# Editing a minibinder against the toxin RelE

The target was RelE, an addiction module toxin from Gammaproteobacteria: MKIFIVDDTETALSVPLILNAMSHELRISLFNKLNTYVEHGDIYSCKNLKVLKPKIWKYKGTIYKLRVDAGKESIRVLFAKSKEGDIVIIHVFVKTTRKTPQKEAYRAITVNNLLYKLEKKLYIS

The starting design was a 66-residue minibinder: NITKEKFFEFAKEYLEEVLGIDVSEDNDDYDNGDFRDWVANKARSNGYSITEEEVKRFSFEFQLAQ

The target's site was rich in basic residues. It included strand residues Leu49 to Val51, Tyr64, Lys65, Arg67 and Arg76, a helix from Pro54 to Trp57, and loops carrying Tyr44, Lys47, Lys53 and Lys95 to Thr100. The binder met it with an acidic loop, Glu25 to Tyr30, and with its second and third helices and C-terminus.

All structures here were modeled, so every effect on binding is a prediction rather than a measurement. Each variant was made from, and compared with, the best design so far.

## Asp28 to Gln

The binder's loop residue Asp28 formed salt bridges with the target's Lys65, Arg76 and Lys95. Changing it to Gln produced no change in predicted binding. Gln28 gave up those bridges but hydrogen-bonded to the target's backbone at Thr97 to Lys99, while neighboring binder acids found new partners, which probably compensated. Asp28 stayed.

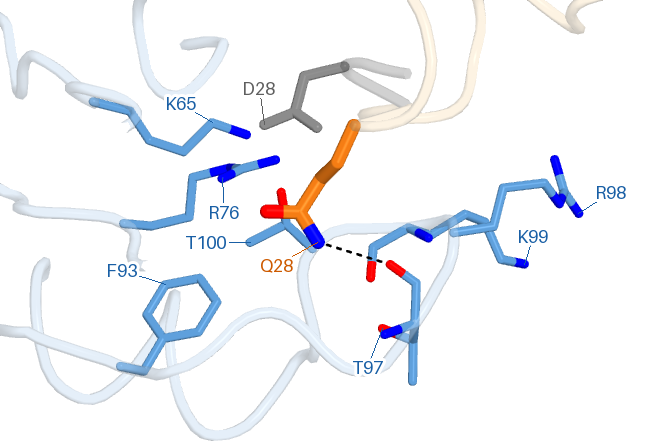
Asp28 to Gln near the target's Lys65, Arg76 and Arg98, with the old side chain gray, the new one orange and target residues blue. The close-ups each come from a single predicted structure, whose polar contacts are dashed; the description keeps to bonds found in a majority of the models.

## Leu64 to Ile

Leu64, in the binder's third helix, rested against the target's Val51. The edit to Ile appeared inconsequential for predicted binding. Ile kept that contact, as suits a similarly sized hydrophobic side chain, and was not carried forward.

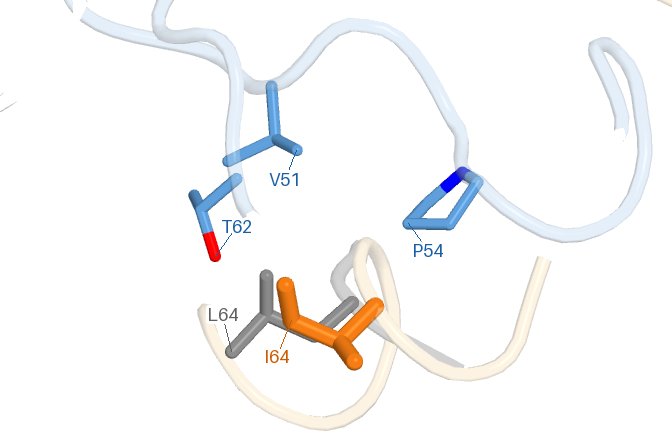
Leu64 to Ile beside the target's Val51, Pro54 and Thr62.

## Asp26 to Val and Phe60 to Leu

The binder's loop residue Asp26 hydrogen-bonded to the target's Trp57 and Thr100 and paired with its Lys65. Phe60, in the third helix, lay against the target's Ile43, Tyr44, Val51 and Tyr64.

With Val and Leu in their places, the modeled interface became far weaker, and no reliable binding arrangement emerged. Val cannot make Asp's polar side-chain bonds, and Leu offers less surface than Phe, so either edit could have been responsible. Both were dropped.

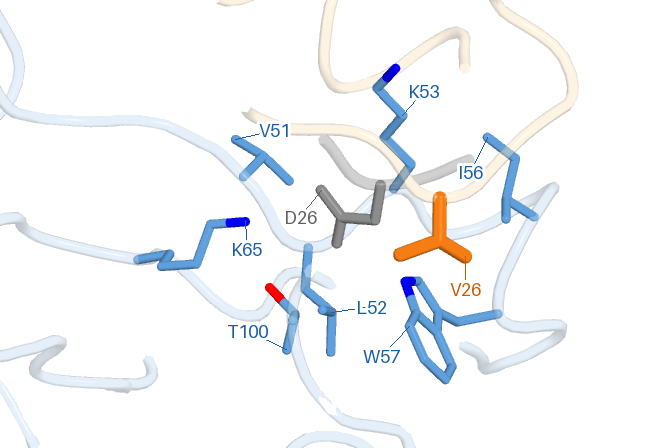
Asp26 to Val with the target's Trp57, Lys65 and Thr100.

## Asn32 to Arg, Gln63 to Met and Gln66 to Lys

All three original binder residues hydrogen-bonded to the target's backbone: Asn32, in the second helix, at Lys47 and Leu49; Gln63, in the third, at Val51; and terminal Gln66 at Lys55 and Ile56.

This combination greatly impaired predicted binding and was discarded. The binder could not be placed with confidence. Adding positive charges beside a lysine-rich surface may have caused repulsion, though no edit was isolated.

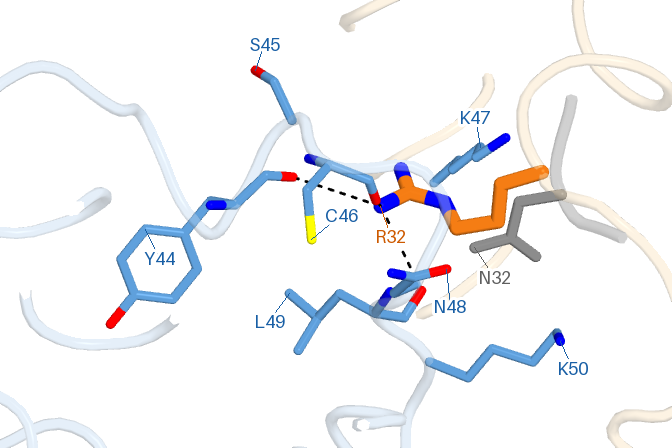
Asn32 to Arg alongside the target's Tyr44 to Lys50.

## Asp26 to Glu, Asp29 to Thr and Gln66 to Leu

In the binder, Asp26 paired with the target's Lys65, its loop neighbor Asp29 with Arg98, and Gln66 leaned on Lys53. Following these edits, the complex showed severely impaired predicted binding, with no dependable model. Glu keeps Asp's charge but reaches farther, perhaps too far here; losing Asp29's charge or changing the terminus could also have mattered. None was kept.

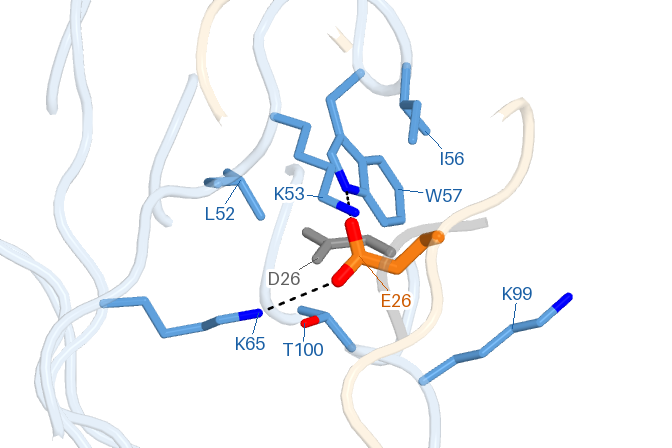
Asp26 to Glu among the target's Lys53, Trp57, Lys65 and Thr100.

## Glu25 to Phe and Gln63 to Met

The binder's loop residue Glu25 formed a salt bridge with the target's Lys99, and Gln63 touched the target's Lys50 while bonding to Val51's backbone. Phe and Met together gave a binder predicted to be about as good, and were not adopted. Both polar bonds disappeared, but each new side chain still lay against its lysine, whose hydrocarbon stem may have offered enough nonpolar contact.

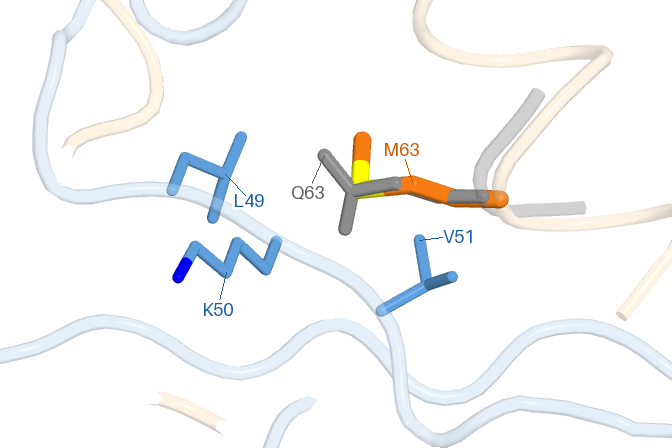
Gln63 to Met beside the target's Leu49, Lys50 and Val51.

## Gln63 to Leu and Gln66 to Ser

The binder's Gln63 contacted the target's Lys50 and Val51, and Gln66 its Lys53, Lys55 and Ile56. Leu and Ser appeared to make little difference to predicted binding. Leu63 still touched Lys50, and Ser66 hydrogen-bonded to Lys53, suggesting that the lost bonds to the target's backbone were dispensable. Both glutamines stayed.

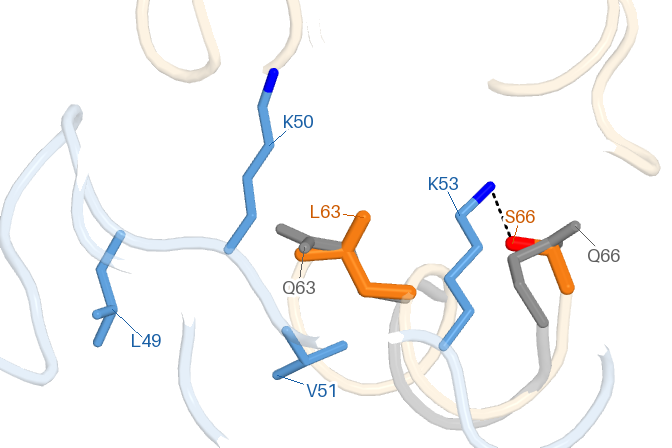
Gln63 to Leu and Gln66 to Ser with the target's Lys50, Val51 and Lys53.

## Asp31 to Thr and Leu64 to Lys

The binder's loop residue Asp31 had no steady partner, while Leu64 touched the target's Val51. Under the edits to Thr and Lys, the predicted interface became stronger, making this the best design so far.

Thr31 grazed the target's Lys47, Asn48 and Arg67, and Lys64 reached its Thr62. The binder's Asn32 and Gly33 gained backbone hydrogen bonds to the target's Lys47, and Asp28 a salt bridge to its Lys50. The loop may have settled more favorably, but neither edit could be credited alone.

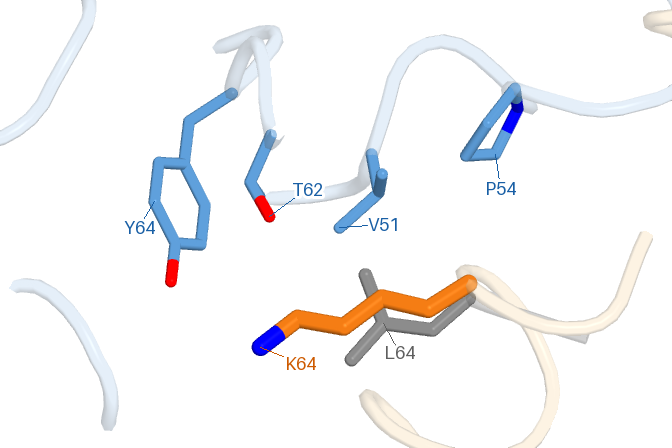
Leu64 to Lys near the target's Val51, Thr62 and Tyr64.

## Asp26 to Glu, Asn27 to Tyr and Asp29 to Ser

In the binder's loop, Asp26 bonded to the target's Lys53, Trp57, Lys65 and Thr100, Asn27 made a backbone hydrogen bond to Lys50, and Asp29 paired with Arg98. Editing all three sharply impaired predicted binding and left the binder's placement uncertain. Like the earlier Glu26 variant, this one lengthened one acid and removed another, so the same ambiguity remained. It was set aside.

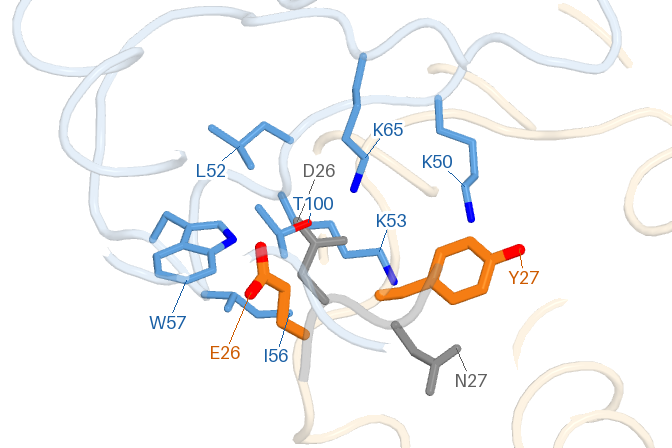
Asp26 to Glu and Asn27 to Tyr, laid onto the earlier design's pose, with the target's Lys50, Trp57 and Lys65.

## Asn27 to Tyr

Next the binder's Asn27, with its backbone bond to the target's Lys50, was changed alone. Following the edit to Tyr, the complex showed improved predicted binding, and this became the best design so far.

Tyr27 lay against the target's Arg98 and Lys99, while the binder's Asp26 regained a hydrogen bond to the target's Thr100. Aromatic rings pack well against long basic side chains, which plausibly explained the gain. The preceding variant's loss therefore probably came from its aspartate edits.

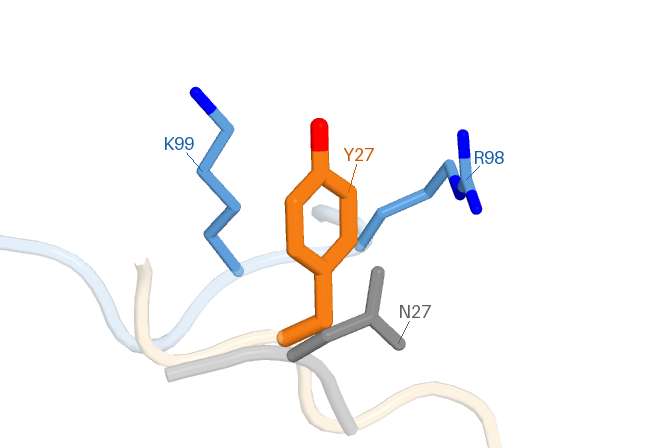
Asn27 to Tyr with the target's Arg98 and Lys99.

## Ser24 to Thr

The binder's loop residue Ser24 only brushed the target's Ile56. Thr in its place brought no change in predicted binding. It made the same marginal contact, so its extra methyl group apparently added little. Ser24 stayed.

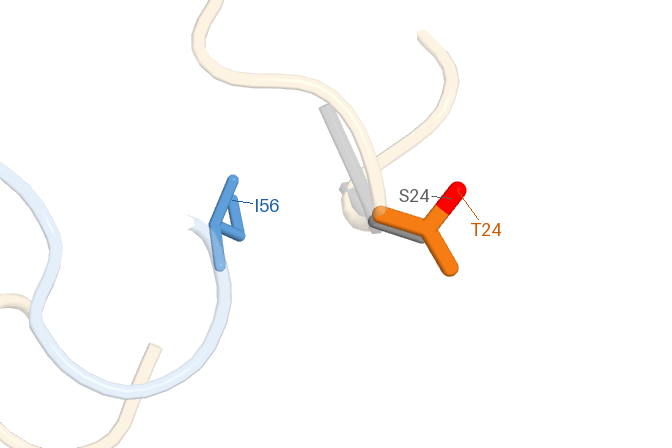
Ser24 to Thr near the target's Ile56.

## Gln63 to Glu

The binder's Gln63 lay against the target's Lys50 and Val51 and bonded to the latter's backbone. The edit to Glu appeared highly detrimental to predicted binding and was dropped.

Glu63 lost its packing against Val51 but kept the other contacts, which hardly explained so large an effect. Since uncharged Met and Leu had been tolerated, burying a charge near backbone carbonyls may have been costly.

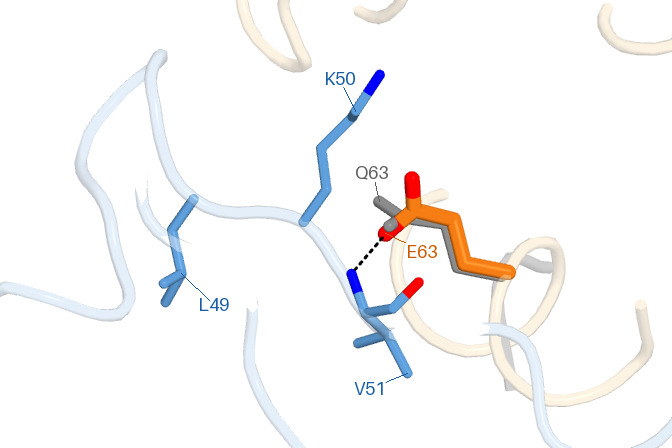
Gln63 to Glu beside the target's Leu49 to Val51.

## Asp37 to Glu

Asp37, in the binder's second helix, made glancing contact with the target's Lys47. With Glu there, the modeled interface became weaker. Glu37 had no steady partner, although the binder's Lys56 gained a salt bridge to the target's Asp42. These contacts offered no clear explanation, and Asp37 stayed.

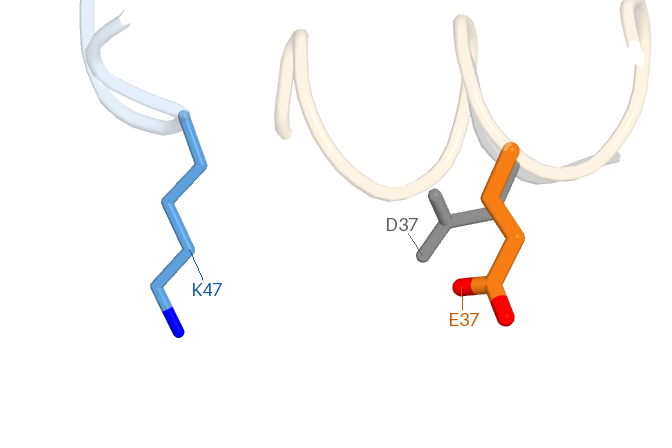
Asp37 to Glu near the target's Lys47.

## Arg36 to Trp

Arg36, also in the binder's second helix, lightly touched the target's Ser45 and Cys46. Replacing it with Trp badly impaired predicted binding, and no trustworthy complex was obtained. A rigid, bulky ring may fit poorly where flexible Arg could approach the target's backbone. The edit was discarded.

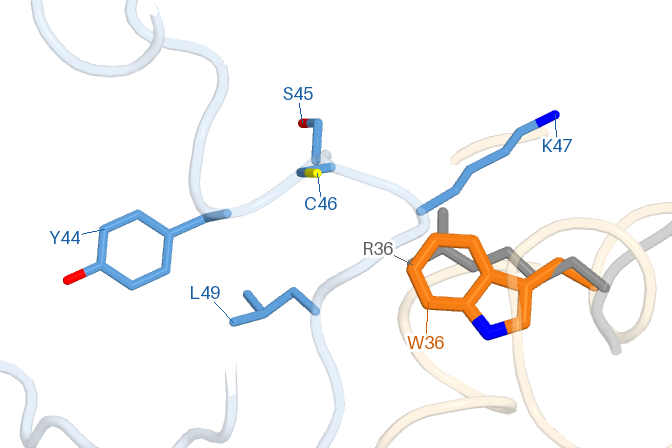
Arg36 to Trp with the target's Tyr44 to Lys47 and Leu49.

## Ser24 to Asp, Arg36 to Trp and Val39 to Thr

The binder's Ser24 skimmed the target's Ile56 and Arg36 its Ser45 and Cys46, while Val39, in the second helix, had no steady partner. Following these edits, predicted binding was far worse, and none was carried forward.

Trp36 leaned on the target's Lys47, Asp24 remained marginal, and Thr39 made no lasting contact. The binder's Asp26 lost its side-chain bond to the target's Thr100. Trp36 was the likeliest cause, having been damaging alone.

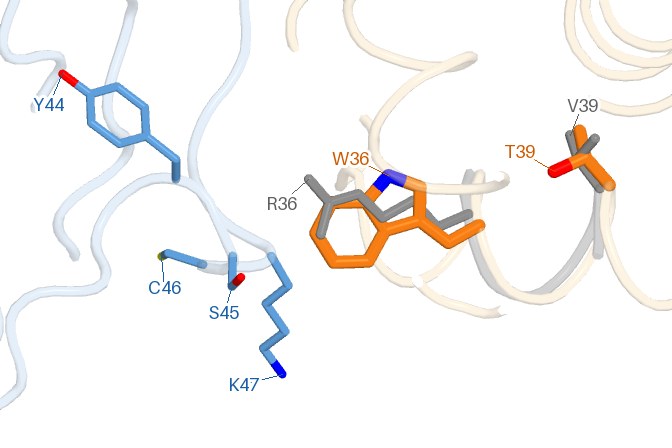
Arg36 to Trp and Val39 to Thr near the target's Tyr44 to Lys47.

## Glu17 to Lys, Asp22 to Ser and Ser24 to Asp

Neither Glu17, in the binder's first helix, nor its loop residue Asp22 steadily touched the target, and Ser24 only brushed the target's Ile56. Together, these edits gave a better predicted binder and were kept.

The new side chains added no direct contacts, although the binder's Phe60 now reached the target's Lys50, and Lys64 its Thr62. Redistributed charge may have helped position the loop, but the contacts left the cause unclear.

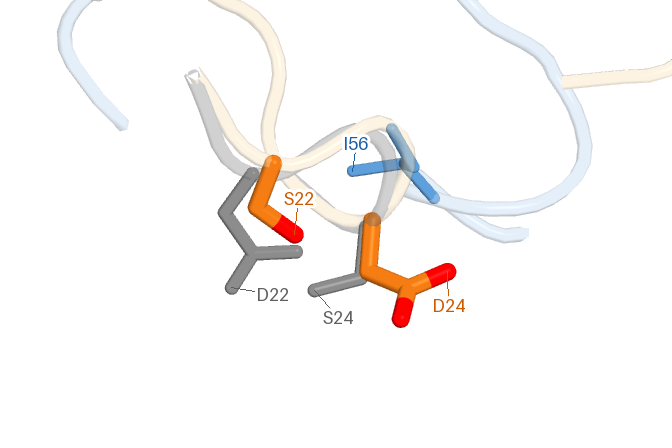
Ser24 to Asp and Asp22 to Ser near the target's Ile56.

## What the target wants from a binder

That last variant was the best overall, with a confidently modeled interface and predicted binding far better than the start. It carried Lys17, Ser22, Asp24, Tyr27, Thr31 and Lys64: NITKEKFFEFAKEYLEKVLGISVDEDYDDYTNGDFRDWVANKARSNGYSITEEEVKRFSFEFQKAQ

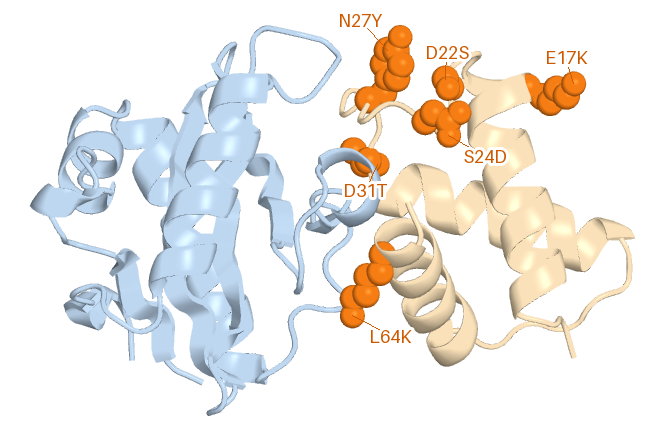
The final complex, with the target pale blue, the binder pale orange and side chains that differ from the start as orange spheres.

The predictions favored an acidic binder loop against the target's basic residues: Asp26 at Trp57, Lys65 and Thr100, Asp28 at Lys50, Lys65 and Arg76, and Asp29 at Arg98. Every variant altering Asp26 fared far worse, though always alongside other edits, whereas position 28 accepted Gln. An aromatic Tyr27 against the target's Arg98 and Lys99 was the only isolated predicted gain.

Beyond the loop, the models favored keeping the binder's Asn32 and Arg36 near the target's backbone, aromatic Phe60 against its Tyr44, Val51 and Tyr64, and an uncharged residue at position 63. Thr31 with Lys64, and Lys17 with Ser22 and Asp24, were supported only as sets. The predictions argued against Trp36, Glu37 and Glu63: even on this basic target, an acid had to suit its particular position.